The target was a nucleotidyltransferase family protein from Eubacteriales.

Target sequence: MAQIYSINQLRDLVSPVAKQFGVKRVYVFGSYGRKEATAKSDLDLRIDAGNIRSLFELADFRLTLEERLAMPVDVVTSDIDDRRFLKTISSDEVLLYAEQ

Starting antibody Fv, numbered sequentially along each chain: VH: EVQLQESGPSLVKPSQTLSLTCSVTGDSISKNDWSWIRKFPGNKLEYMGYISYSGNAFYHPSLKSRISITRDTSKNQYYLQLNSVTTEDTATYYCASDLDEVWGAGTTVTVSS VL: DIVLTQSPATLSVTPGDSVSLSCRASQSITSRLHWYQQKSHESPRLLIKYARELESGIPSRFSGSGSGTDFTLSINSVETEDFGMYFCQQTYRTSLTFGGGTKLEIK

Co-folded model of the target and the binder:
């Protein structure tokens, strides 16, 4: 189902999953972070991984979000991604979830 | 291009420890998950476990009491130890990358007196 | 343990036929199901990940479908290079297991 989520809708939908997986922080970037999303946009997320400690767990997190949001989701993490790339996206980022 | 190569003994006596090394070239082992998988006579595959990019090891429950997977990032190698082997551990052992996308050629280990 | 049951155990076909291989899980694994090919004297080769995602370099005649407990690998117009063993694997949470395999052989 193609829809464009607001940032507050993303916070509501993403936060329970982030808590379930023990993620420290989730940011949205890309078209959603720039408020330029369309019905065809993917959801681009960066996380501070927390309790996600393997690529299998990272894939499980991504797929769980895809199921809940009914859209493609890409997840990057500061743990294994290029620091130059992470710096490039930091200006677009909007915080969706932080553990308390 | 990522390449994996298994090394270790081809014959191990019952009750001994099987020790294998996987040497990885073309990528850093700290940036990926790395698996050990074995194929028994009769074409049955068993996923033994993996060591994650964060250095945590995960094991199949049936092996948990006697398996250890470790790594040495300075040598770009990771290791399998299987304690107290029996003839039922005779298999071809493979190392493989995340989601088992790239595999080594495999090494056949026979457990026999 | 999650058991994966592959059927048929052996499938005999002529090149050019289209075939489907079944993998059934003993409980829902959502889409955490992967397909491998292993030819004689070769290491296994990943074909499909997460039920339907075609791995880079794999011919488009291969496709995957299914979710939950029932999964299918389809080969549209089998070529002579496709004969060999096919395994499914699940990675649901920490319980990783393989199916028993399907042998695809020439009729």
């Amino acid at each position: 189902m193609a829809q464009i989520y607001s940032i507050n809708q993303l916070r509501d939908l993403v936060s329970p999953v982030a808590k379930q997986f023990g993620v420290k922080r989730v940011y949205v970037f890309g078209s959603y972070g720039r408020k330029e999303a369309t019905a065809k946009s993917d959801l681009d997320l960066r996380i501070d991984a927390g309790n996600i400690r393997s690529l299998f767990e990272l894939a499980d997190f991504r797929l769980t979000l895809e199921e809940r949001l009914a859209m493609p989701v890409d997840v990057v993490t500061s743990d294994i991604d290029d620091r130059r790339f992470l710096k490039t996206i930091s200006s677009d980022e909007v915080l969706l979830y932080a553990e308390q | 291009e990522v390449q994996l190569q298994e090394s270790g003994p081809s014959l191990v006596k019952p009750s001994q420890t099987l020790s294998l090394t996987c040497s990885v070239t073309g990528d850093s082992i700290s940036k990926n998950d790395w698996s050990w998988i074995r194929k028994f006579p009769g074409n049955k595959l068993e996923y033994m476990g993996y060591i994650s990019y964060s250095g945590n090891a995960f094991y199949h429950p049936s092996l948990k009491s006697r398996i250890s997977i470790t790594r040495d990032t300075s040598k770009n190698q990771y290791y399998l130890q299987l304690n107290s082997v029996t003839t039922e551990d005779t298999a071809t052992y493979y190392c493989a990358s995340d989601l088992d996308e790239v595999w080594g050629a495999g090494t056949t280990v026979t457990v026999s007196s | 343990d999650i058991v994966l049951t592959q059927s048929p155990a052996t499938l005999s076909v002529t090149p050019g036929d289209s075939v489907s291989l079944s993998c059934r899980a003993s409980q829902s694994i959502t889409s955490r199901l992967h397909w491998y090919q292993q030819k004689s004297h070769e290491s296994p080769r990943l074909l499909i990940k997460y039920a339907r995602e075609l791995e880079s370099g794999i011919p488009s005649r291969f496709s995957g479908s299914g979710s939950g407990t029932d999964f299918t690998l389809s080969i549209n117009s089998v070529e002579t290079e496709d004969f060999g063993m096919y395994f499914c694997q699940q990675t649901y949470r920490t319980s990783l297991t393989f199916g028993g395999g399907t042998k695809l052989e020439i009729k």

All structures and effects described here were computed, and none was measured experimentally.

The first variant changed light tyrosine 50 to arginine, and the predicted effect was negative. In the starting design, which served as the reference, this CDR-L2 tyrosine lay against Ala59 and Leu63 on a target helix. The variant could not be placed reliably, possibly because a flexible, charged side chain covered that nonpolar patch less well than a ring.

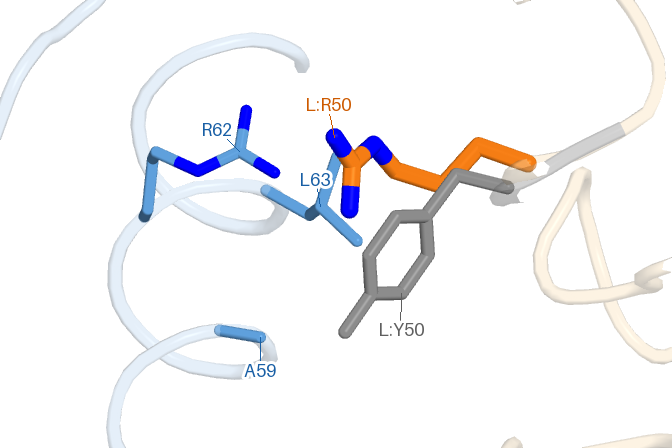
Light tyrosine 50 to arginine, overlaid on the reference pose near target Ala59, Arg62 and Leu63, with the old side chain gray, the new one orange and target residues blue. Only one of the repeated predictions is pictured each time, with dashes for its possible hydrogen bonds; only those that persist from model to model count as bonds in the text.

The modelled interface deteriorated when heavy serine 54 to aspartate, heavy phenylalanine 58 to asparagine and light arginine 32 to lysine were combined. Heavy Ser54 had hydrogen-bonded to the backbone of target Arg53, while heavy Phe58 made only marginal contact. Light Arg32 had formed salt bridges with target Asp60 and Glu67 and a hydrogen bond to Thr64, a network that lysine might struggle to span. However, no dependable pose emerged, and the individual effects could not be separated.

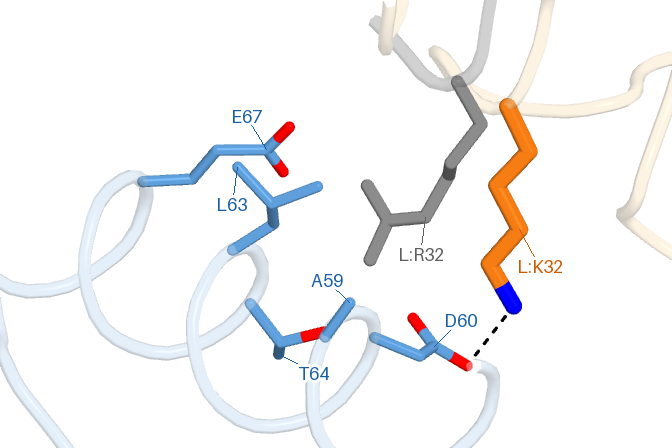
Light arginine 32 to lysine, with target Asp60, Leu63, Thr64 and Glu67.

Changing heavy leucine 99 to asparagine was predicted to weaken binding. This CDR-H3 leucine had only grazed target Phe56, yet the variant's orientation became uncertain. A polar amide may have been poorly suited to the surroundings of that aromatic ring.

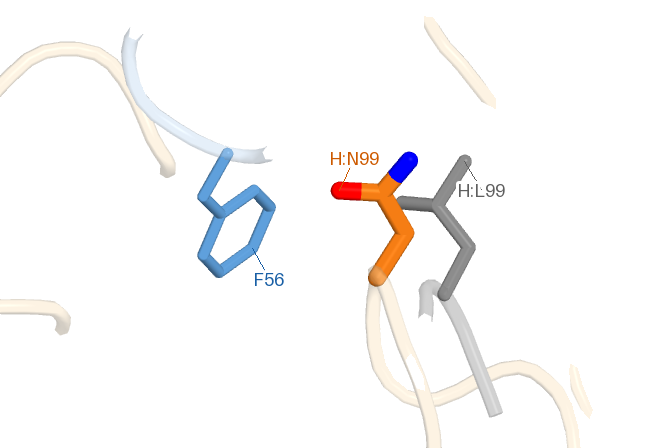
Heavy leucine 99 to asparagine, beside target Phe56.

For light tyrosine 50 to isoleucine, the predicted effect was negative, and no reliable pose was obtained. Since isoleucine is nonpolar, hydrophobicity alone seemed insufficient here; the tyrosine's reach or flat shape probably mattered against target Ala59 and Leu63.

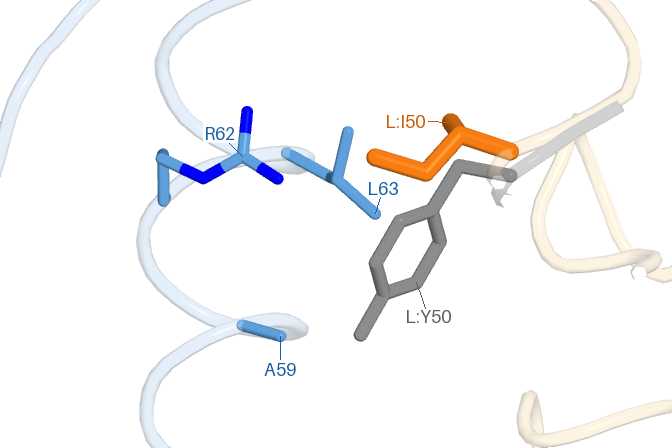
Light tyrosine 50 to isoleucine, overlaid on the reference pose near target Ala59, Arg62 and Leu63.

Light threonine 30 to lysine was predicted to be tolerated, without benefit. The CDR-L1 threonine had brushed target Glu67, but the lysine found no lasting partner. Although light Glu53 gained a salt bridge with target Arg62, the starting design remained the reference.

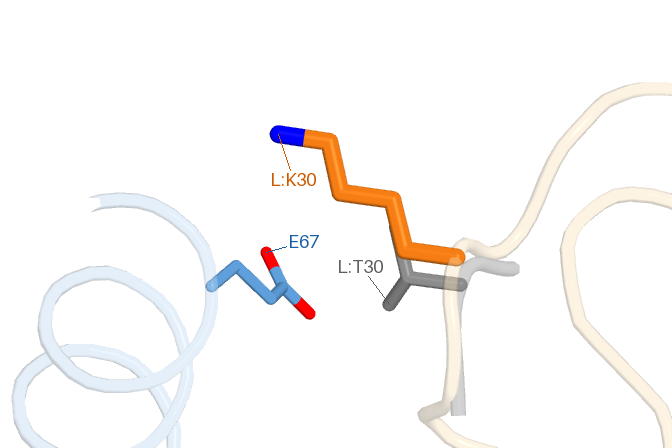
Light threonine 30 to lysine, near target Glu67.

With light leucine 96 to phenylalanine, the modelled interface improved greatly. Both side chains at this CDR-L3 position packed against target Phe56, so the gain plausibly came from a larger, aromatic surface fitting that ring better. Heavy Phe58 also gained contact with target Ser54, whereas light Arg32 stopped packing against target Asp60 and light Thr91 against target Phe56. This variant became the reference.

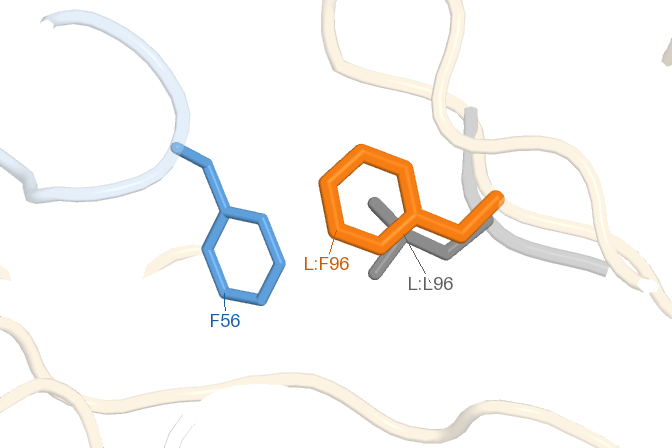
Light leucine 96 to phenylalanine, beside target Phe56.

Changing heavy asparagine 32 to aspartate left predicted binding essentially unchanged. Either residue at this CDR-H1 position only skimmed target Leu55, which offered nothing for the added charge to pair with. Light Arg32 regained its packing against target Asp60, but the replacement was not retained.

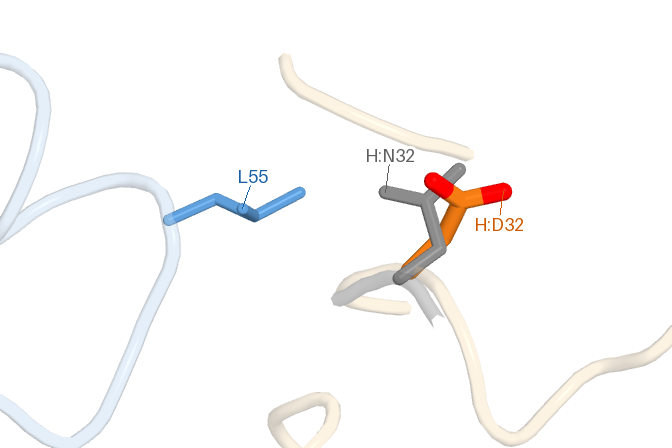
Heavy asparagine 32 to aspartate, near target Leu55.

Three heavy-chain replacements, serine 35 to asparagine, tyrosine 50 to leucine and serine 52 to threonine, were together predicted to be severely damaging. Heavy Ser35 had no stable target contact. In CDR-H2, however, Tyr50 had hydrogen-bonded to target Ser54 and packed against Phe56, while heavy Ser52 bonded to the target's Arg53 backbone. Disturbing this polar arrangement was a plausible cause, although the variant's uncertain pose prevented a firm explanation.

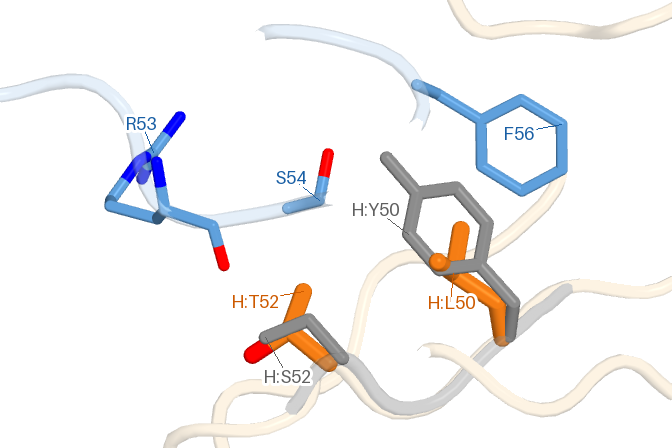
Heavy tyrosine 50 to leucine and serine 52 to threonine, overlaid on the reference pose near target Arg53, Ser54 and Phe56.

The predicted effect was strongly negative for the combination of heavy tyrosine 50 to glutamine, heavy asparagine 56 to leucine and light tyrosine 50 to valine. These replacements removed the heavy-chain ring at target Ser54 and Phe56, an amide resting against target Arg53, and the light-chain ring at target Leu63. Both sides of the interface were thus altered at once, and no convincing pose remained.

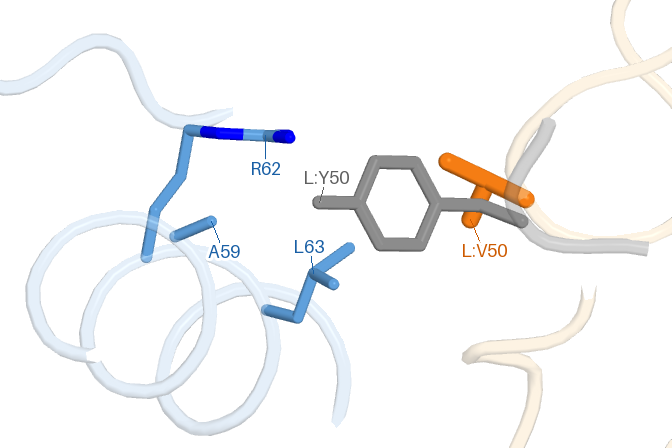
Light tyrosine 50 to valine, overlaid on the reference pose near target Ala59, Arg62 and Leu63.

Heavy serine 35 to arginine was predicted to be neutral and was not kept. Neither side chain engaged the target consistently, which may explain why so large a change was tolerated, although heavy Tyr50 lost its packing against target Phe56.

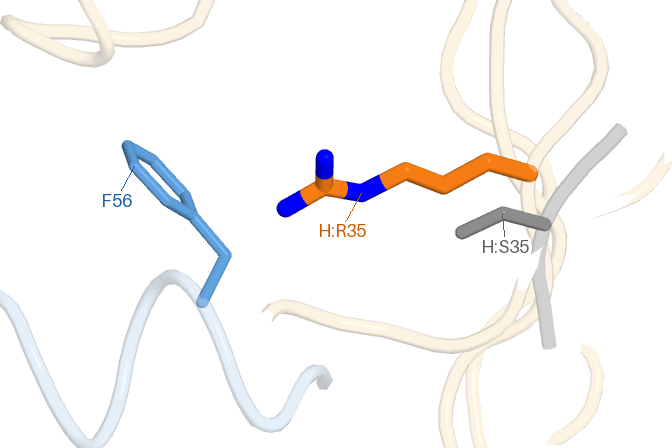
Heavy serine 35 to arginine, near target Phe56.

Replacing heavy tyrosine 50 with valine was predicted to weaken binding. The short, nonpolar valine could not reproduce the hydrogen bond to target Ser54 and scarcely reached Phe56. Heavy Phe58 also lost contact with target Glu57. The position therefore appeared to benefit from both the tyrosine's length and its hydroxyl group.

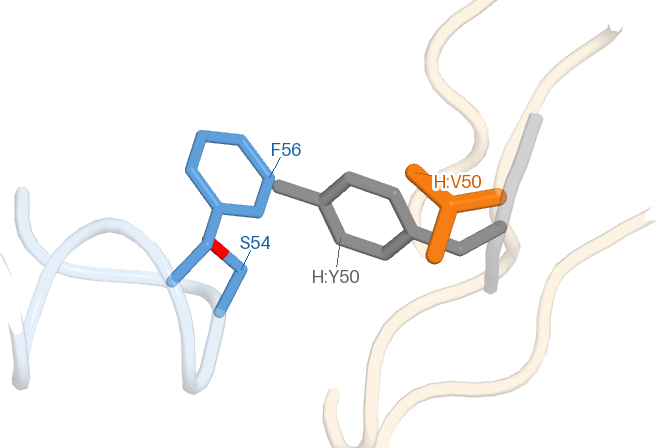
Heavy tyrosine 50 to valine, with target Ser54 and Phe56.

When heavy serine 54 to aspartate was made alone, the modelled interface deteriorated. The aspartate formed a salt bridge with target Arg53 in place of the serine's backbone hydrogen bond. Light Thr91 regained contact with target Phe56, but heavy Asn56 lost its packing against target Arg53, and heavy Phe58 against target Ser54 and Glu57. The charge pair apparently did not compensate for the looser fit of CDR-H2.

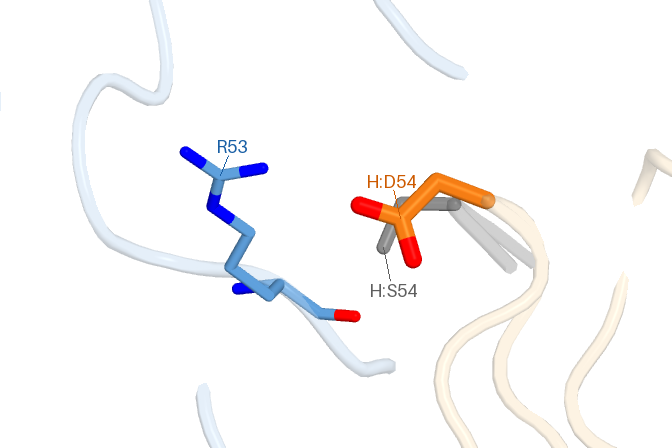
Heavy serine 54 to aspartate, beside target Arg53.

Heavy isoleucine 29 to valine, phenylalanine 58 to tyrosine and leucine 99 to methionine were jointly predicted to be advantageous. Heavy Tyr58 hydrogen-bonded to target Glu57, whereas the phenylalanine had packed against target Arg53, Ser54 and Glu57. Heavy Met99 preserved nonpolar contact with target Phe56, and neither residue at heavy position 29 steadily touched the target. The new hydrogen bond may have helped, but no replacement was isolated. All three entered the reference.

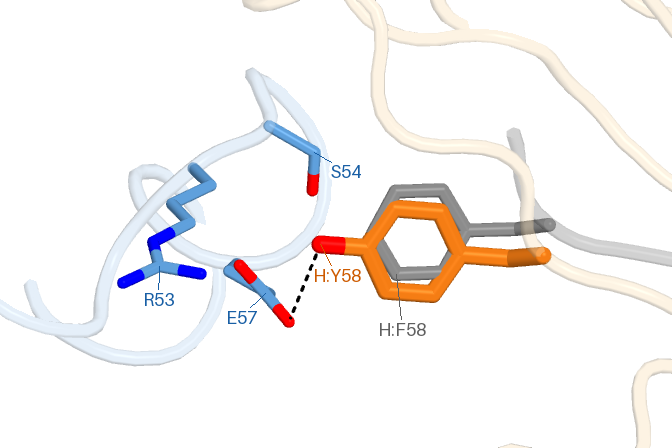
Heavy phenylalanine 58 to tyrosine, with target Arg53, Ser54 and Glu57.

The modelled interface deteriorated sharply with heavy aspartate 33 to isoleucine, heavy serine 54 to proline and light tyrosine 50 to serine. Heavy Asp33 had hydrogen-bonded to the backbone of target Leu55 and Phe56, and heavy Ser54 to that of target Arg53. Isoleucine and proline side chains cannot make such bonds, and serine offered little to cover target Ala59 and Leu63. Any of these losses could have contributed, as the complex could not be modelled with confidence.

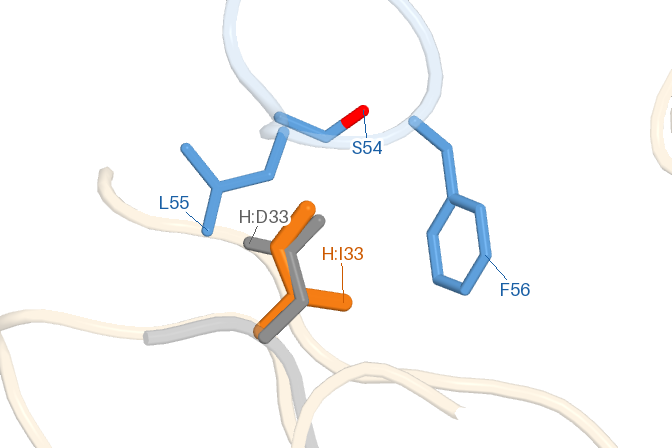
Heavy aspartate 33 to isoleucine, overlaid on the reference pose near target Ser54, Leu55 and Phe56.

Combining heavy asparagine 32 to arginine, serine 35 to glycine and tyrosine 53 to glycine was predicted to weaken binding substantially. The first two residues had been peripheral, but heavy Tyr53 had packed against target Arg53, Ser54, Leu55 and Ile80. Loss of this broad ring was the likeliest explanation, though it was not tested alone and the variant had no reliable pose.

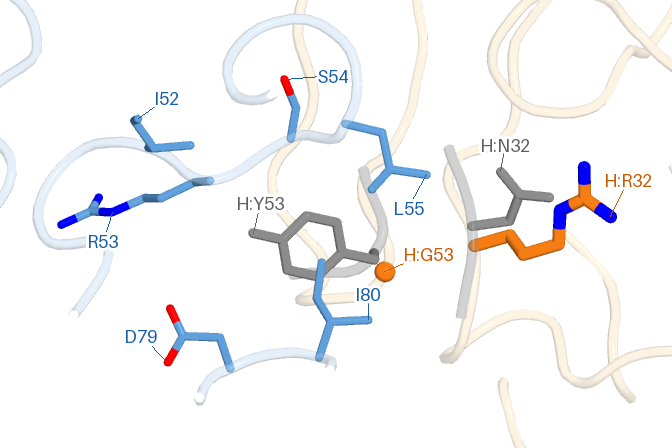
Heavy tyrosine 53 to glycine and asparagine 32 to arginine, overlaid on the reference pose near target Arg53, Ser54, Leu55 and Ile80.

For light threonine 91 to leucine, the predicted effect was positive, and the variant became the reference. The CDR-L3 threonine no longer had a stable target contact, and the leucine only just reached target Phe56, while heavy Asp98 lost its packing against target Leu55. These contacts did not readily explain the gain.

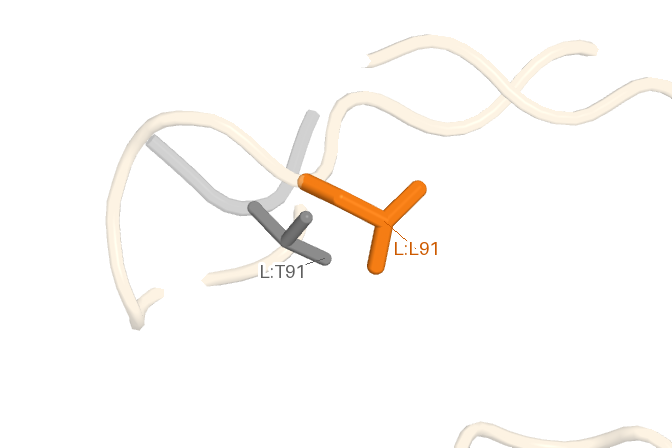
Light threonine 91 to leucine, with no target residue near enough to be drawn.

Light leucine 54 to arginine made no appreciable difference to the modelled interface and was not adopted. Neither residue at this CDR-L2 position maintained contact with the target.

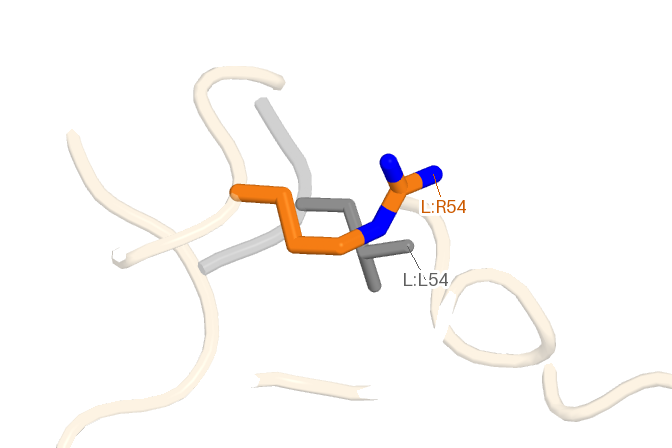
Light leucine 54 to arginine, with no target residue within drawing range.

The predicted effect of light serine 31 to arginine was neutral, so the reference stood. Unlike the serine, the CDR-L1 arginine reached the target, forming a salt bridge with Glu66 but also approaching the positively charged Arg62. Attraction and repulsion may have cancelled, even though light Tyr50 regained contact with target Ala59.

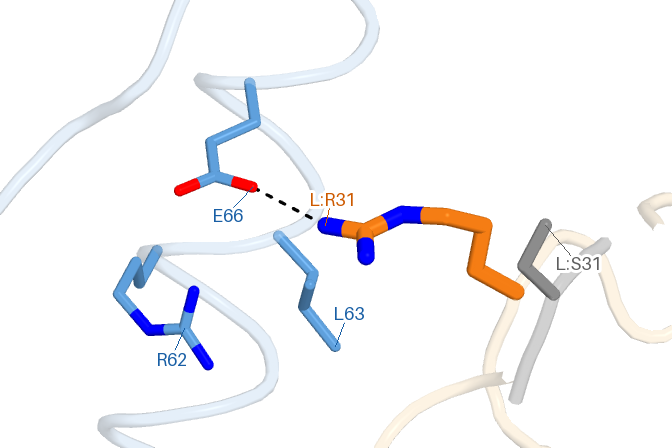
Light serine 31 to arginine, with target Arg62, Leu63 and Glu66.

The best design overall carried heavy Val29, Tyr58 and Met99 with light Leu91 and Phe96. It was predicted to bind far better than the starting design, although its interface was modelled with only moderate confidence.

Final sequence: VH: EVQLQESGPSLVKPSQTLSLTCSVTGDSVSKNDWSWIRKFPGNKLEYMGYISYSGNAYYHPSLKSRISITRDTSKNQYYLQLNSVTTEDTATYYCASDMDEVWGAGTTVTVSS VL: DIVLTQSPATLSVTPGDSVSLSCRASQSITSRLHWYQQKSHESPRLLIKYARELESGIPSRFSGSGSGTDFTLSINSVETEDFGMYFCQQLYRTSFTFGGGTKLEIK

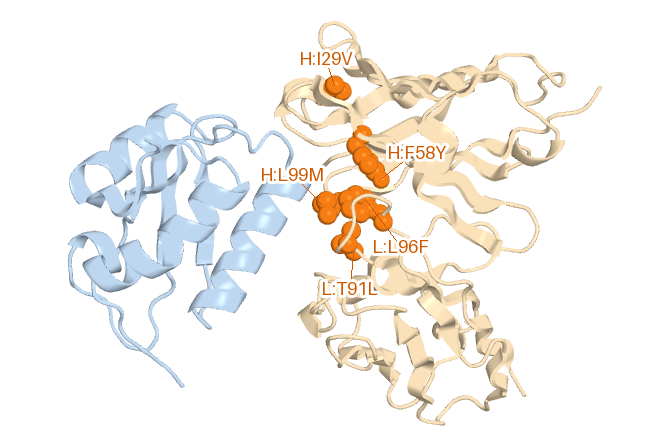
The final complex, with the target pale blue, the binder pale orange and side chains that differ from the start shown as orange spheres.

Taken together, the predictions favored a largely nonpolar setting for target Phe56, with an aromatic ring at light position 96, leucine at light 91, and methionine or leucine rather than asparagine at heavy 99. Along target Arg53 to Phe56, they favored keeping the backbone hydrogen bonds of heavy Asp33, Ser52 and Ser54 and the rings of heavy Tyr50 and Tyr53. On the target helix, light Tyr50 covered Leu63, and light Arg32 engaged Asp60, Thr64 and Glu67. Support for heavy Asp33, Ser52, Tyr53 and Tyr58 and light Arg32 was less direct, since these positions were changed only in combinations. The predictions argued against replacing either Tyr50 with a smaller aliphatic residue or exchanging heavy Ser54 for aspartate, and additional charges at the edge of the interface brought no advantage.